# A nanobody on the helical face of RelE

The surface covered in this case belonged to RelE, a bacterial addiction module toxin. It ran along a long helix and extended to a shorter helix and an adjacent strand, mixing hydrophobic side chains with polar and acidic ones. The binder was a nanobody of 123 residues.

Target sequence: MSRIVTFYKTIDGRCPIQYFLDSLPSKVTQKVTWILSLLEDLDVVPSSYFKKLVGTEEIWECRIQFGSNAYRIFCFFVDNSVIVLTHGFIKKSQKIPKYEIEKAEAYRRDFLERRKRHE

Starting nanobody: QVQLQESGGGLVQAGGSLRLTCALSERTLGAKSVGWFRQPPGKEREFVASLVPSWGIAHYTDSVKGRFTISRDNAENTLYLQMNSLKTEDTAVYYCAASSGRGWDRPEDYDYWGQGTQVTVSS

Predicted structure:
């Protein structure tokens, strides 16, 4: 069984994930993209890499550790087999800022509303 | 039979631009990763850029970020490397590559290779 990873794009066509990757050292982006491939390839992804975000309705997180830095990519499922990535950030403290969660939820709503209009 | 064919190499002054092209064949049209590598004089082949076509996501070595752009034209079955603000350090033989699996920045991840095109950047 395989999942499809896809990427949220704003209404003007920008991709927040590509912007995020462009801001990172290449060694980190290699690890990020490797972890994203696990989402497509593995039936069960270890929770060290992929986990539902507690306290949210539909948001999941990809978890990337590289050296002393922790990175997060938020995403959500469409139809059990499609994972839509919203954006990424560097986790600078133990607690994920509420605005990152709100951003992911806003991107999810925009994605689903636009998908509905075109289907 | 030729699976990947590079072109567009040549001599260019520092600060200039050059666009490399790579023609894909039937066996490489469905590649899950495509990319560009280079071999500077007297050095090992090194990663430049890759693209995951199904994701539309590009990945670059740090030294070329902001200067080089990888892209693919599906209608023409062609992979491009647009190189701007060229430096003498960019002098190398450039190779395009394709993989049926997920290939990133390691040469061993790629199944198909072109023969290379020389890029020479003069001061």

The complexes were computer models, and every outcome was a prediction drawn from them, not a measurement. Residues are numbered sequentially along each chain, without an antibody numbering scheme.

At the start, the nanobody's CDR2 laid W55 against target V5, F7, T33, L36 and E40, with I57 on target L21 and H59 on target S26. In CDR3, R102 rested on target S37 and formed a salt bridge with target E40, W104 covered target Q30 and T33, and D105 hydrogen-bonded to target Q30. Each mutant was made from the best design so far, called the parent, and compared with it. All mutations were in the nanobody.

## CDR2 and the two helices

The predicted effect of A58H/G103T was to improve engagement of the target. Nanobody A58 had made no lasting contact, whereas histidine lay against target Q18, hydrogen-bonded to it through both backbone and side chain, and reached target D22 as well. An imidazole can donate or accept hydrogen bonds, which suits a neighboring amide and carboxylate. Position 103 made no steady contact as either glycine or threonine, and nanobody R102 no longer rested on target S37. The contacts pointed to the histidine, although this mutant alone could not apportion the credit. Both mutations were carried forward.

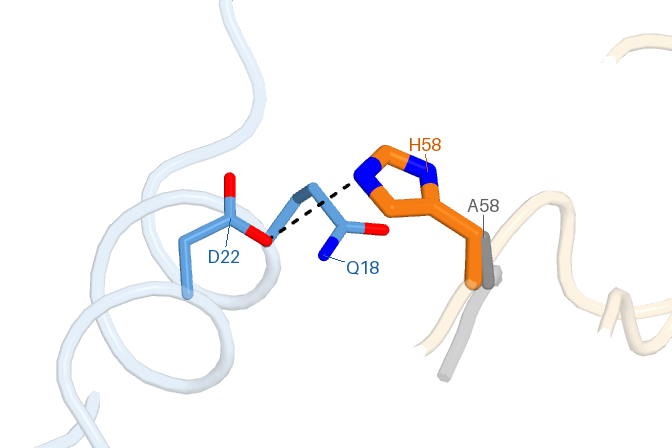
A58H beside target Q18 and D22, with the old side chain in gray, the new one in orange and target residues in blue. Here and below, any dashes link polar atoms that lie close in one sampled model; the discussion ignores those that don't recur across predictions.

The V52I mutant seemed, in the model, to bind more strongly than its parent. Nanobody V52 had not held any contact with the target, and the slightly longer isoleucine just grazed target T33. The extra carbon may have filled a little space or supported CDR2, but so light a contact did not fully explain the gain. This mutant became the parent.

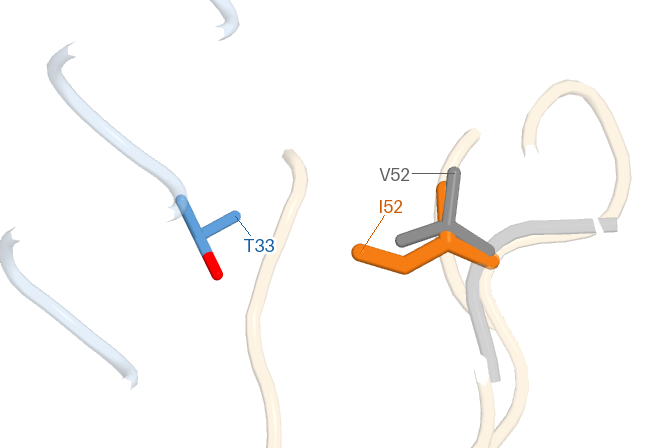
V52I near target T33.

Relative to that parent, H58A was predicted to bind far worse. Alanine kept the backbone hydrogen bond to target Q18 but lost the ring's packing and hydrogen bond there. Nanobody H59 settled on target S26, while in CDR3, R102 lost its contacts with target Q30 and T33, and D105 its hydrogen bond to target S26. This reversion isolated position 58 and suggested that the histidine side chain helped to seat the whole nanobody. H58 stayed.

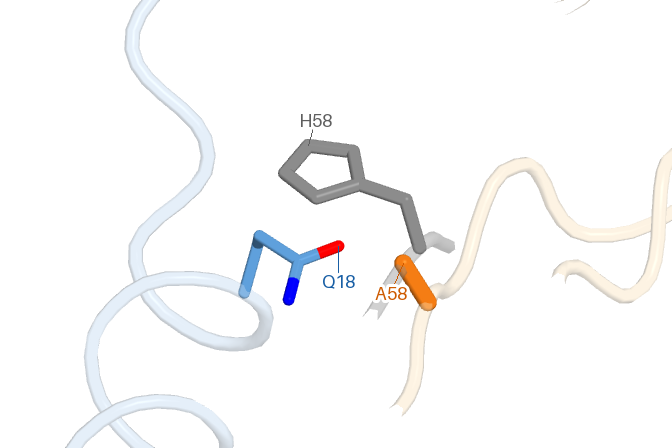
H58A beside target Q18.

## CDR3 and the long helix

Following T103V, the modelled complex was about as stable as before. Threonine and valine have nearly the same branched shape, and each only brushed target Q30. The threonine hydroxyl therefore appeared to contribute little in this parent, which was left unchanged.

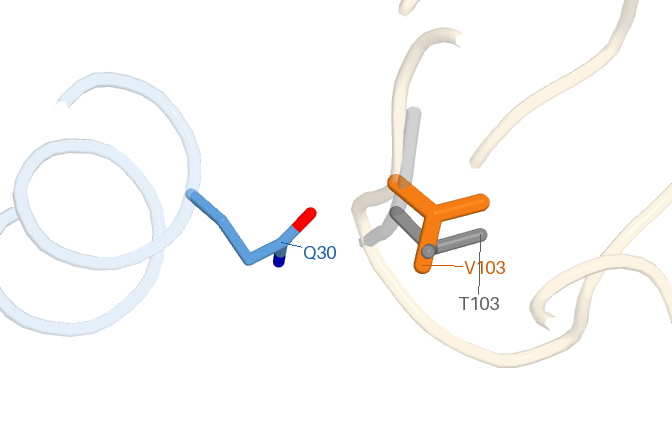
T103V near target Q30.

With G101T/Y110V, the complex was expected to form more readily. Neither CDR3 position was in steady contact with the target before or after, but the nanobody shifted on the surface. Its K32, in CDR1, gained a salt bridge with target D41, its I57 came against target Q18, and its H58 picked up a hydrogen bond to target D22. In exchange, nanobody W55 and R102 stopped packing on target T33, and R102 gave up a backbone hydrogen bond to target Q30.

Any benefit was presumably indirect. Threonine restricts a backbone more than glycine does, and valine takes less room than tyrosine, so either could have reshaped the loop. Their contributions were not separated, and the double mutant became the parent.

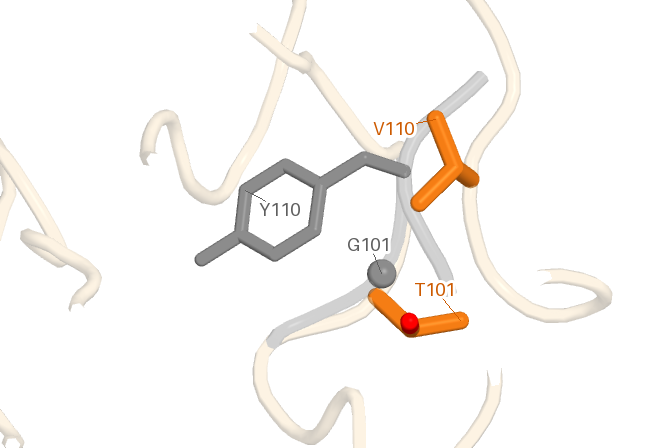
G101T/Y110V, with no target residue close enough to be drawn.

## The strand and the length of the long helix

The W55Y/R102L mutant was, by prediction, a far worse binder than the parent. Nanobody W55 had spanned target V5 and F7 on the strand and L36, S37 and E40 on the helix, also hydrogen-bonding to E40. Nanobody R102 had hydrogen-bonded to target S37 and paired with the same glutamate. The mutant could not be placed on the target with confidence, so its contacts could not be read. Tyrosine offers a smaller ring system and leucine no charge, but either change or both might have been responsible. Neither was kept.

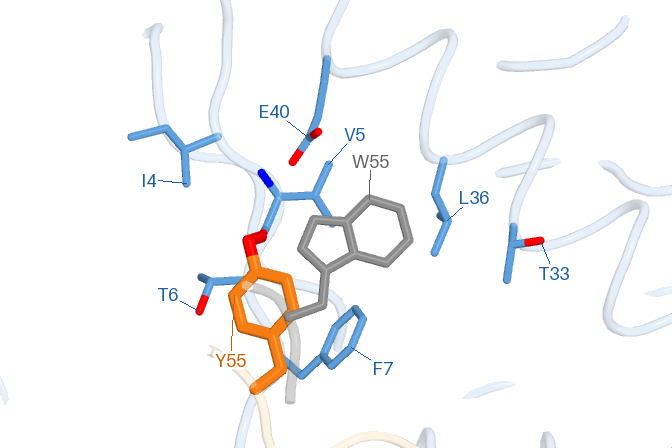
W55Y among target residues including V5, F7, T33, L36 and E40.

D105G reduced the computed engagement of the target. The nanobody's aspartate had rested against target Q30, which glycine scarcely reached. Neighboring W104 gained packing on target S26, T29 and Q30, but nanobody K32 lost its salt bridge to target D41, and framework residue D62 no longer packed on target P25 and S26. Losses at both ends of the long helix suggested that a more flexible CDR3 had let the nanobody settle differently. D105 was retained.

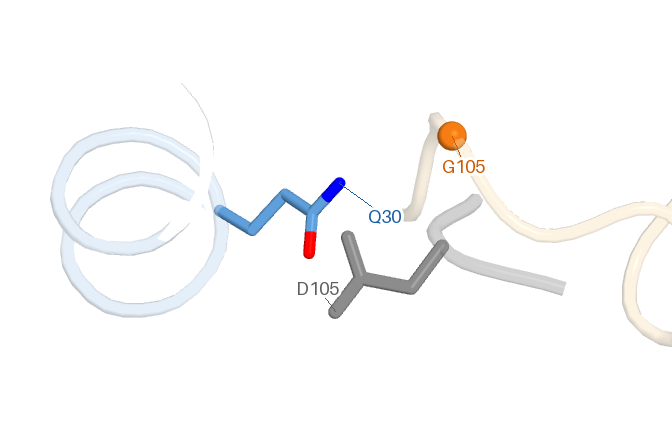
D105G beside target Q30.

In the prediction, the W55L mutant appeared to bind far less strongly than the parent. No reliable arrangement of the complex emerged, and this time the loss of the nanobody's tryptophan was the only change. Leucine is hydrophobic, but it lacks the broad, flat indole that had reached from target V5 and F7 to the helix, and it has no NH to offer target E40. Hydrophobicity alone was apparently not enough, and W55 stayed.

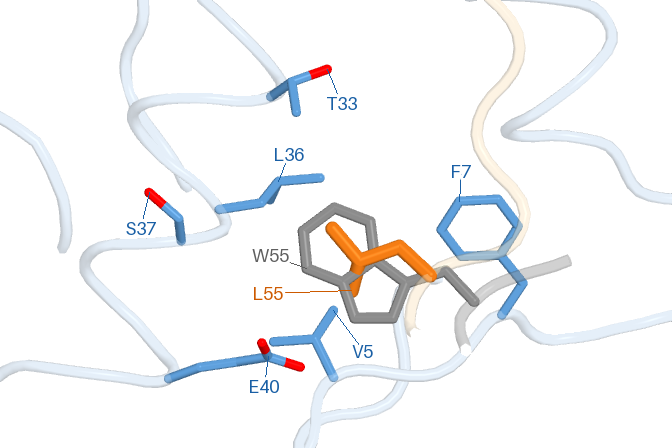
W55L among target V5, F7, T33, L36, S37 and E40.

Compared with the parent, K32G/T103K was predicted to bind worse. Glycine removed the nanobody's salt bridge to target D41. Nanobody T103, which in this parent packed on target T33 and W34, gave way to a lysine with no lasting contact. Nanobody W104 and D105 rearranged around target T29 and Q30, while I57 lost its packing on target Q18 and R102 its hydrogen bond to target S37. A long, charged chain may fit this spot less well than a compact one, but its cost could not be separated from that of losing K32. The pair was dropped.

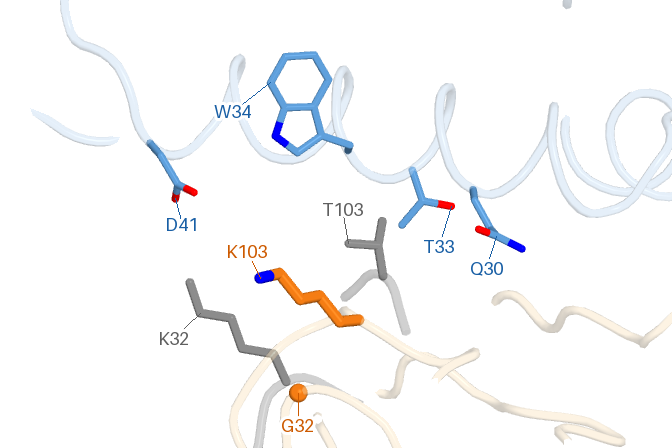
K32G/T103K with target Q30, T33, W34 and D41.

## The acidic end of the long helix and its neighbors

After R102T, the predicted complex was about equally stable. Threonine gave up the arginine's salt bridge to target E40 and hydrogen bond to target S37, making only glancing contact with target T33 and S37. Nanobody I52 and W55 closed on target T33 and H59 on target T29, while the hydrogen bonds from H58 to target D22 and from H59 to target T33 disappeared. An exposed salt bridge often yields little because both charges are already well hydrated, and new packing may have covered the difference. The parent stood.

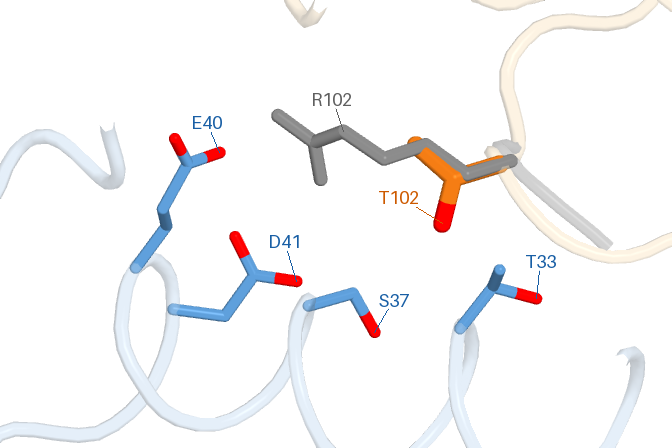
R102T near target T33, S37, E40 and D41.

With H59N/R102K, the complex was expected to form about as readily as the parent's. Lysine preserved the salt bridge to target E40 but not the hydrogen bond to target S37. Asparagine replaced nanobody H59's hydrogen bond to target T33 with faint contacts to target L21, T29 and T33. The salt bridge between nanobody K32 and target D41 also went, so none of these lost polar contacts looked indispensable. The mutations were not adopted.

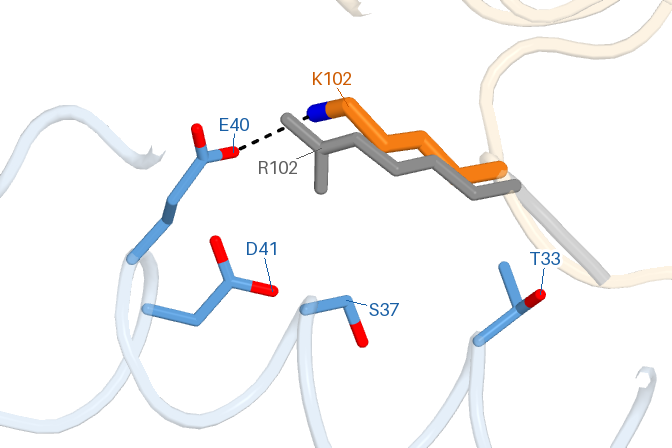
R102K near target T33, S37, E40 and D41.

Toward this target, I57W/R102S was computed to be a far worse binder than the parent. Nanobody I57 had sat on target F7 and Q18. Tryptophan kept F7 and spread onto target L21, T29, V32 and T33, and nanobody W55 gained packing on T33 too. However, nanobody H58 lost side-chain hydrogen bonds to target Q18 and D22, and H59 lost its bond to target T33. Serine at 102 only skimmed target T33 and S37, much as the tolerated threonine had. Suspicion therefore fell on the bulky indole displacing its CDR2 neighbors, although I57W was not tested alone. The pair was discarded.

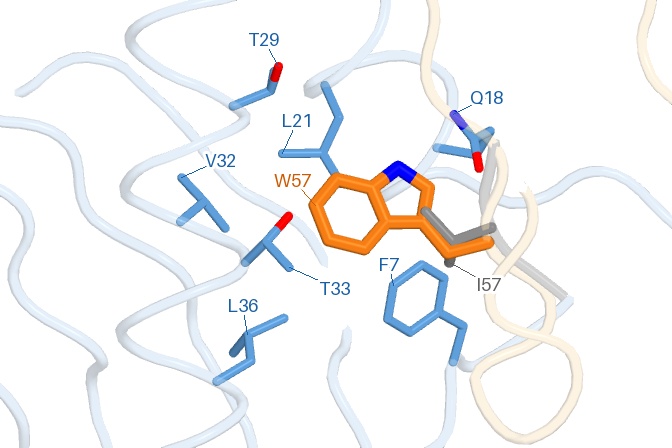
I57W among target residues including F7, Q18, L21, T29, V32 and T33.

R102V left the predicted engagement comparable to the parent's. Valine exchanged the arginine's polar contacts with target S37 and E40 for packing on target T33. Nanobody H59 also packed on T33, and W104 lost a backbone hydrogen bond to target Q30. Together with the threonine mutant, this indicated that position 102 needed no positive charge. With no gain, R102 remained.

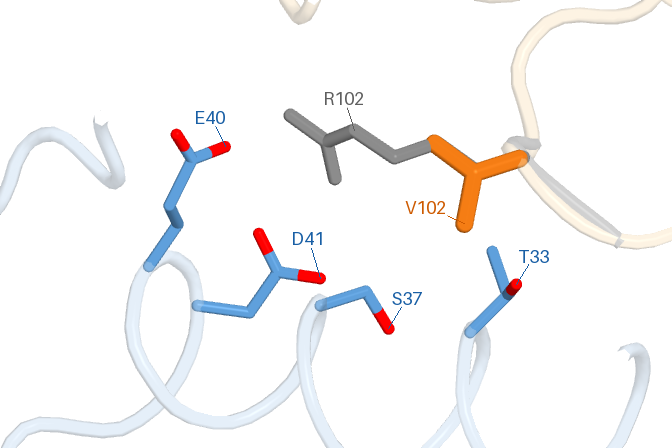
R102V near target T33, S37, E40 and D41.

## CDR2 along the short helix and strand

The H58A/T103G mutant seemed, in the model, to bind far less strongly than the parent. Alanine again kept only the backbone hydrogen bond to target Q18, losing the side-chain contacts with Q18 and D22. Glycine at 103 gave up packing on target T33 and W34 and merely brushed target Q30 and T33. Nanobody K32 lost its bridge to target D41, and R102 its bond to target S37. Since H58A alone had been very costly in an earlier parent, the contribution of T103G remained uncertain. Neither reversion was kept.

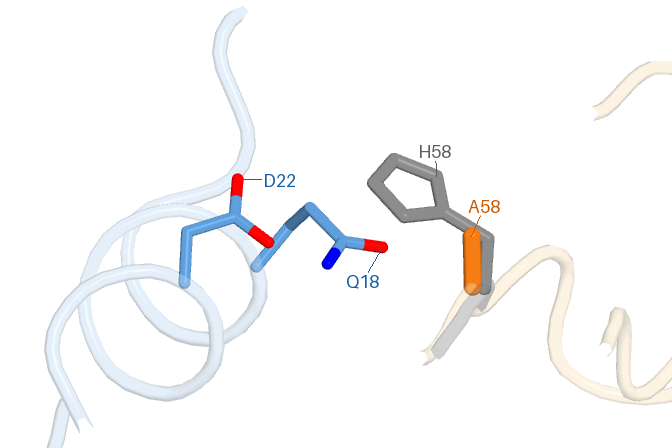
H58A beside target Q18 and D22.

Against the parent, I57T was predicted to bind worse. Threonine still met target F7 but no longer packed on target Q18. The links from nanobody K32 to target D41 and from H59 to target T33 were also lost. A shorter, more polar side chain probably filled the space between strand and short helix less well, and I57 was retained.

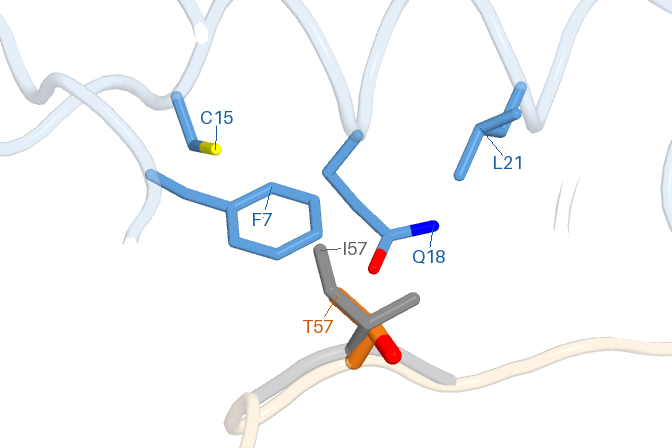
I57T among target F7, C15, Q18 and L21.

Following W55V, the modelled complex was far less stable. As with leucine, the nanobody found no dependable placement. Valine is smaller still and presumably could neither span the target's strand and long helix nor replace the hydrogen bond to target E40. The tryptophan was kept.

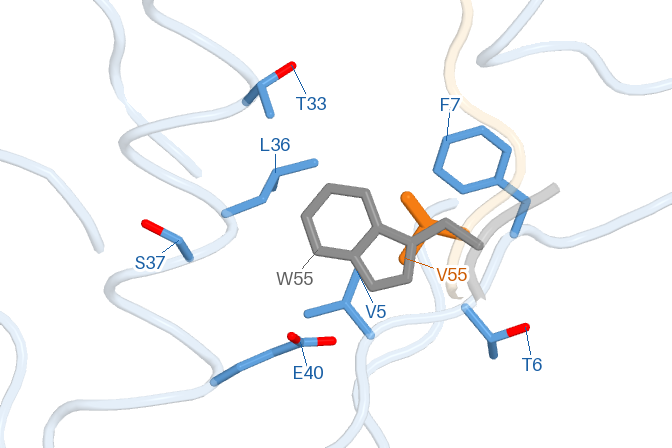
W55V among target residues including V5, F7, L36, S37 and E40.

With G56N/I57T, the complex was expected to form less readily. Nanobody G56 had lightly touched target Q18, and asparagine added only a similarly faint contact with target K9. Threonine at 57 again kept target F7 and lost Q18, and nanobody H59 again lost its hydrogen bond to target T33. The outcome resembled that of I57T alone, with no evident rescue by asparagine, and the parent was unchanged.

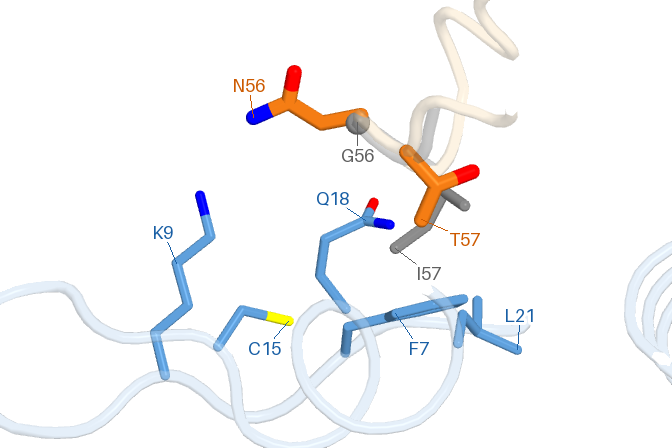
G56N/I57T among target F7, K9, C15, Q18 and L21.

## The interface as a whole

The best design carried V52I/A58H/G101T/G103T/Y110V. It was predicted to bind far better than the starting nanobody, and its interface was modelled with confidence.

Final nanobody: QVQLQESGGGLVQAGGSLRLTCALSERTLGAKSVGWFRQPPGKEREFVASLIPSWGIHHYTDSVKGRFTISRDNAENTLYLQMNSLKTEDTAVYYCAASSTRTWDRPEDVDYWGQGTQVTVSS

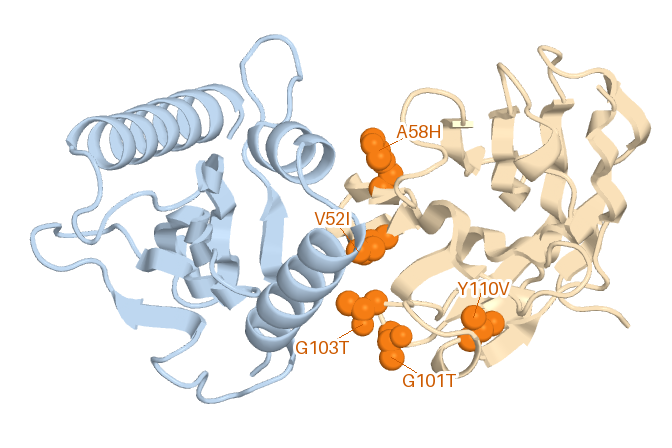
The final complex, with the target in pale blue, the nanobody in pale orange and side chains that differ from the start as orange spheres.

On this face of RelE, the predictions favored an interface carried chiefly by CDR2. Nanobody position 55 called for tryptophan, broad enough to join target V5 and F7 to L36, S37 and E40 and able to hydrogen-bond to E40. Position 58 favored histidine against target Q18 and D22. Between them, position 57 suited a medium-sized hydrophobic residue such as isoleucine, lying on target F7 and Q18, and isoleucine was also preferred to valine at position 52.

CDR3 played a supporting part along the long helix. The models favored keeping nanobody D105 against target Q30 and were compatible with a compact, branched residue at 103, near target T33 and W34. The T101/V110 pair was favored despite making no steady contact. Salt bridges appeared less decisive, since position 102 accepted threonine or valine and the bridge from nanobody K32 to target D41 could lapse without a clear predicted cost.

The predictions argued against smaller aliphatic residues at nanobody position 55, alanine at 58, threonine at 57 and glycine at 105. Less directly, they also argued against a bulky aromatic at 57, where broader packing came with the loss of neighboring hydrogen bonds.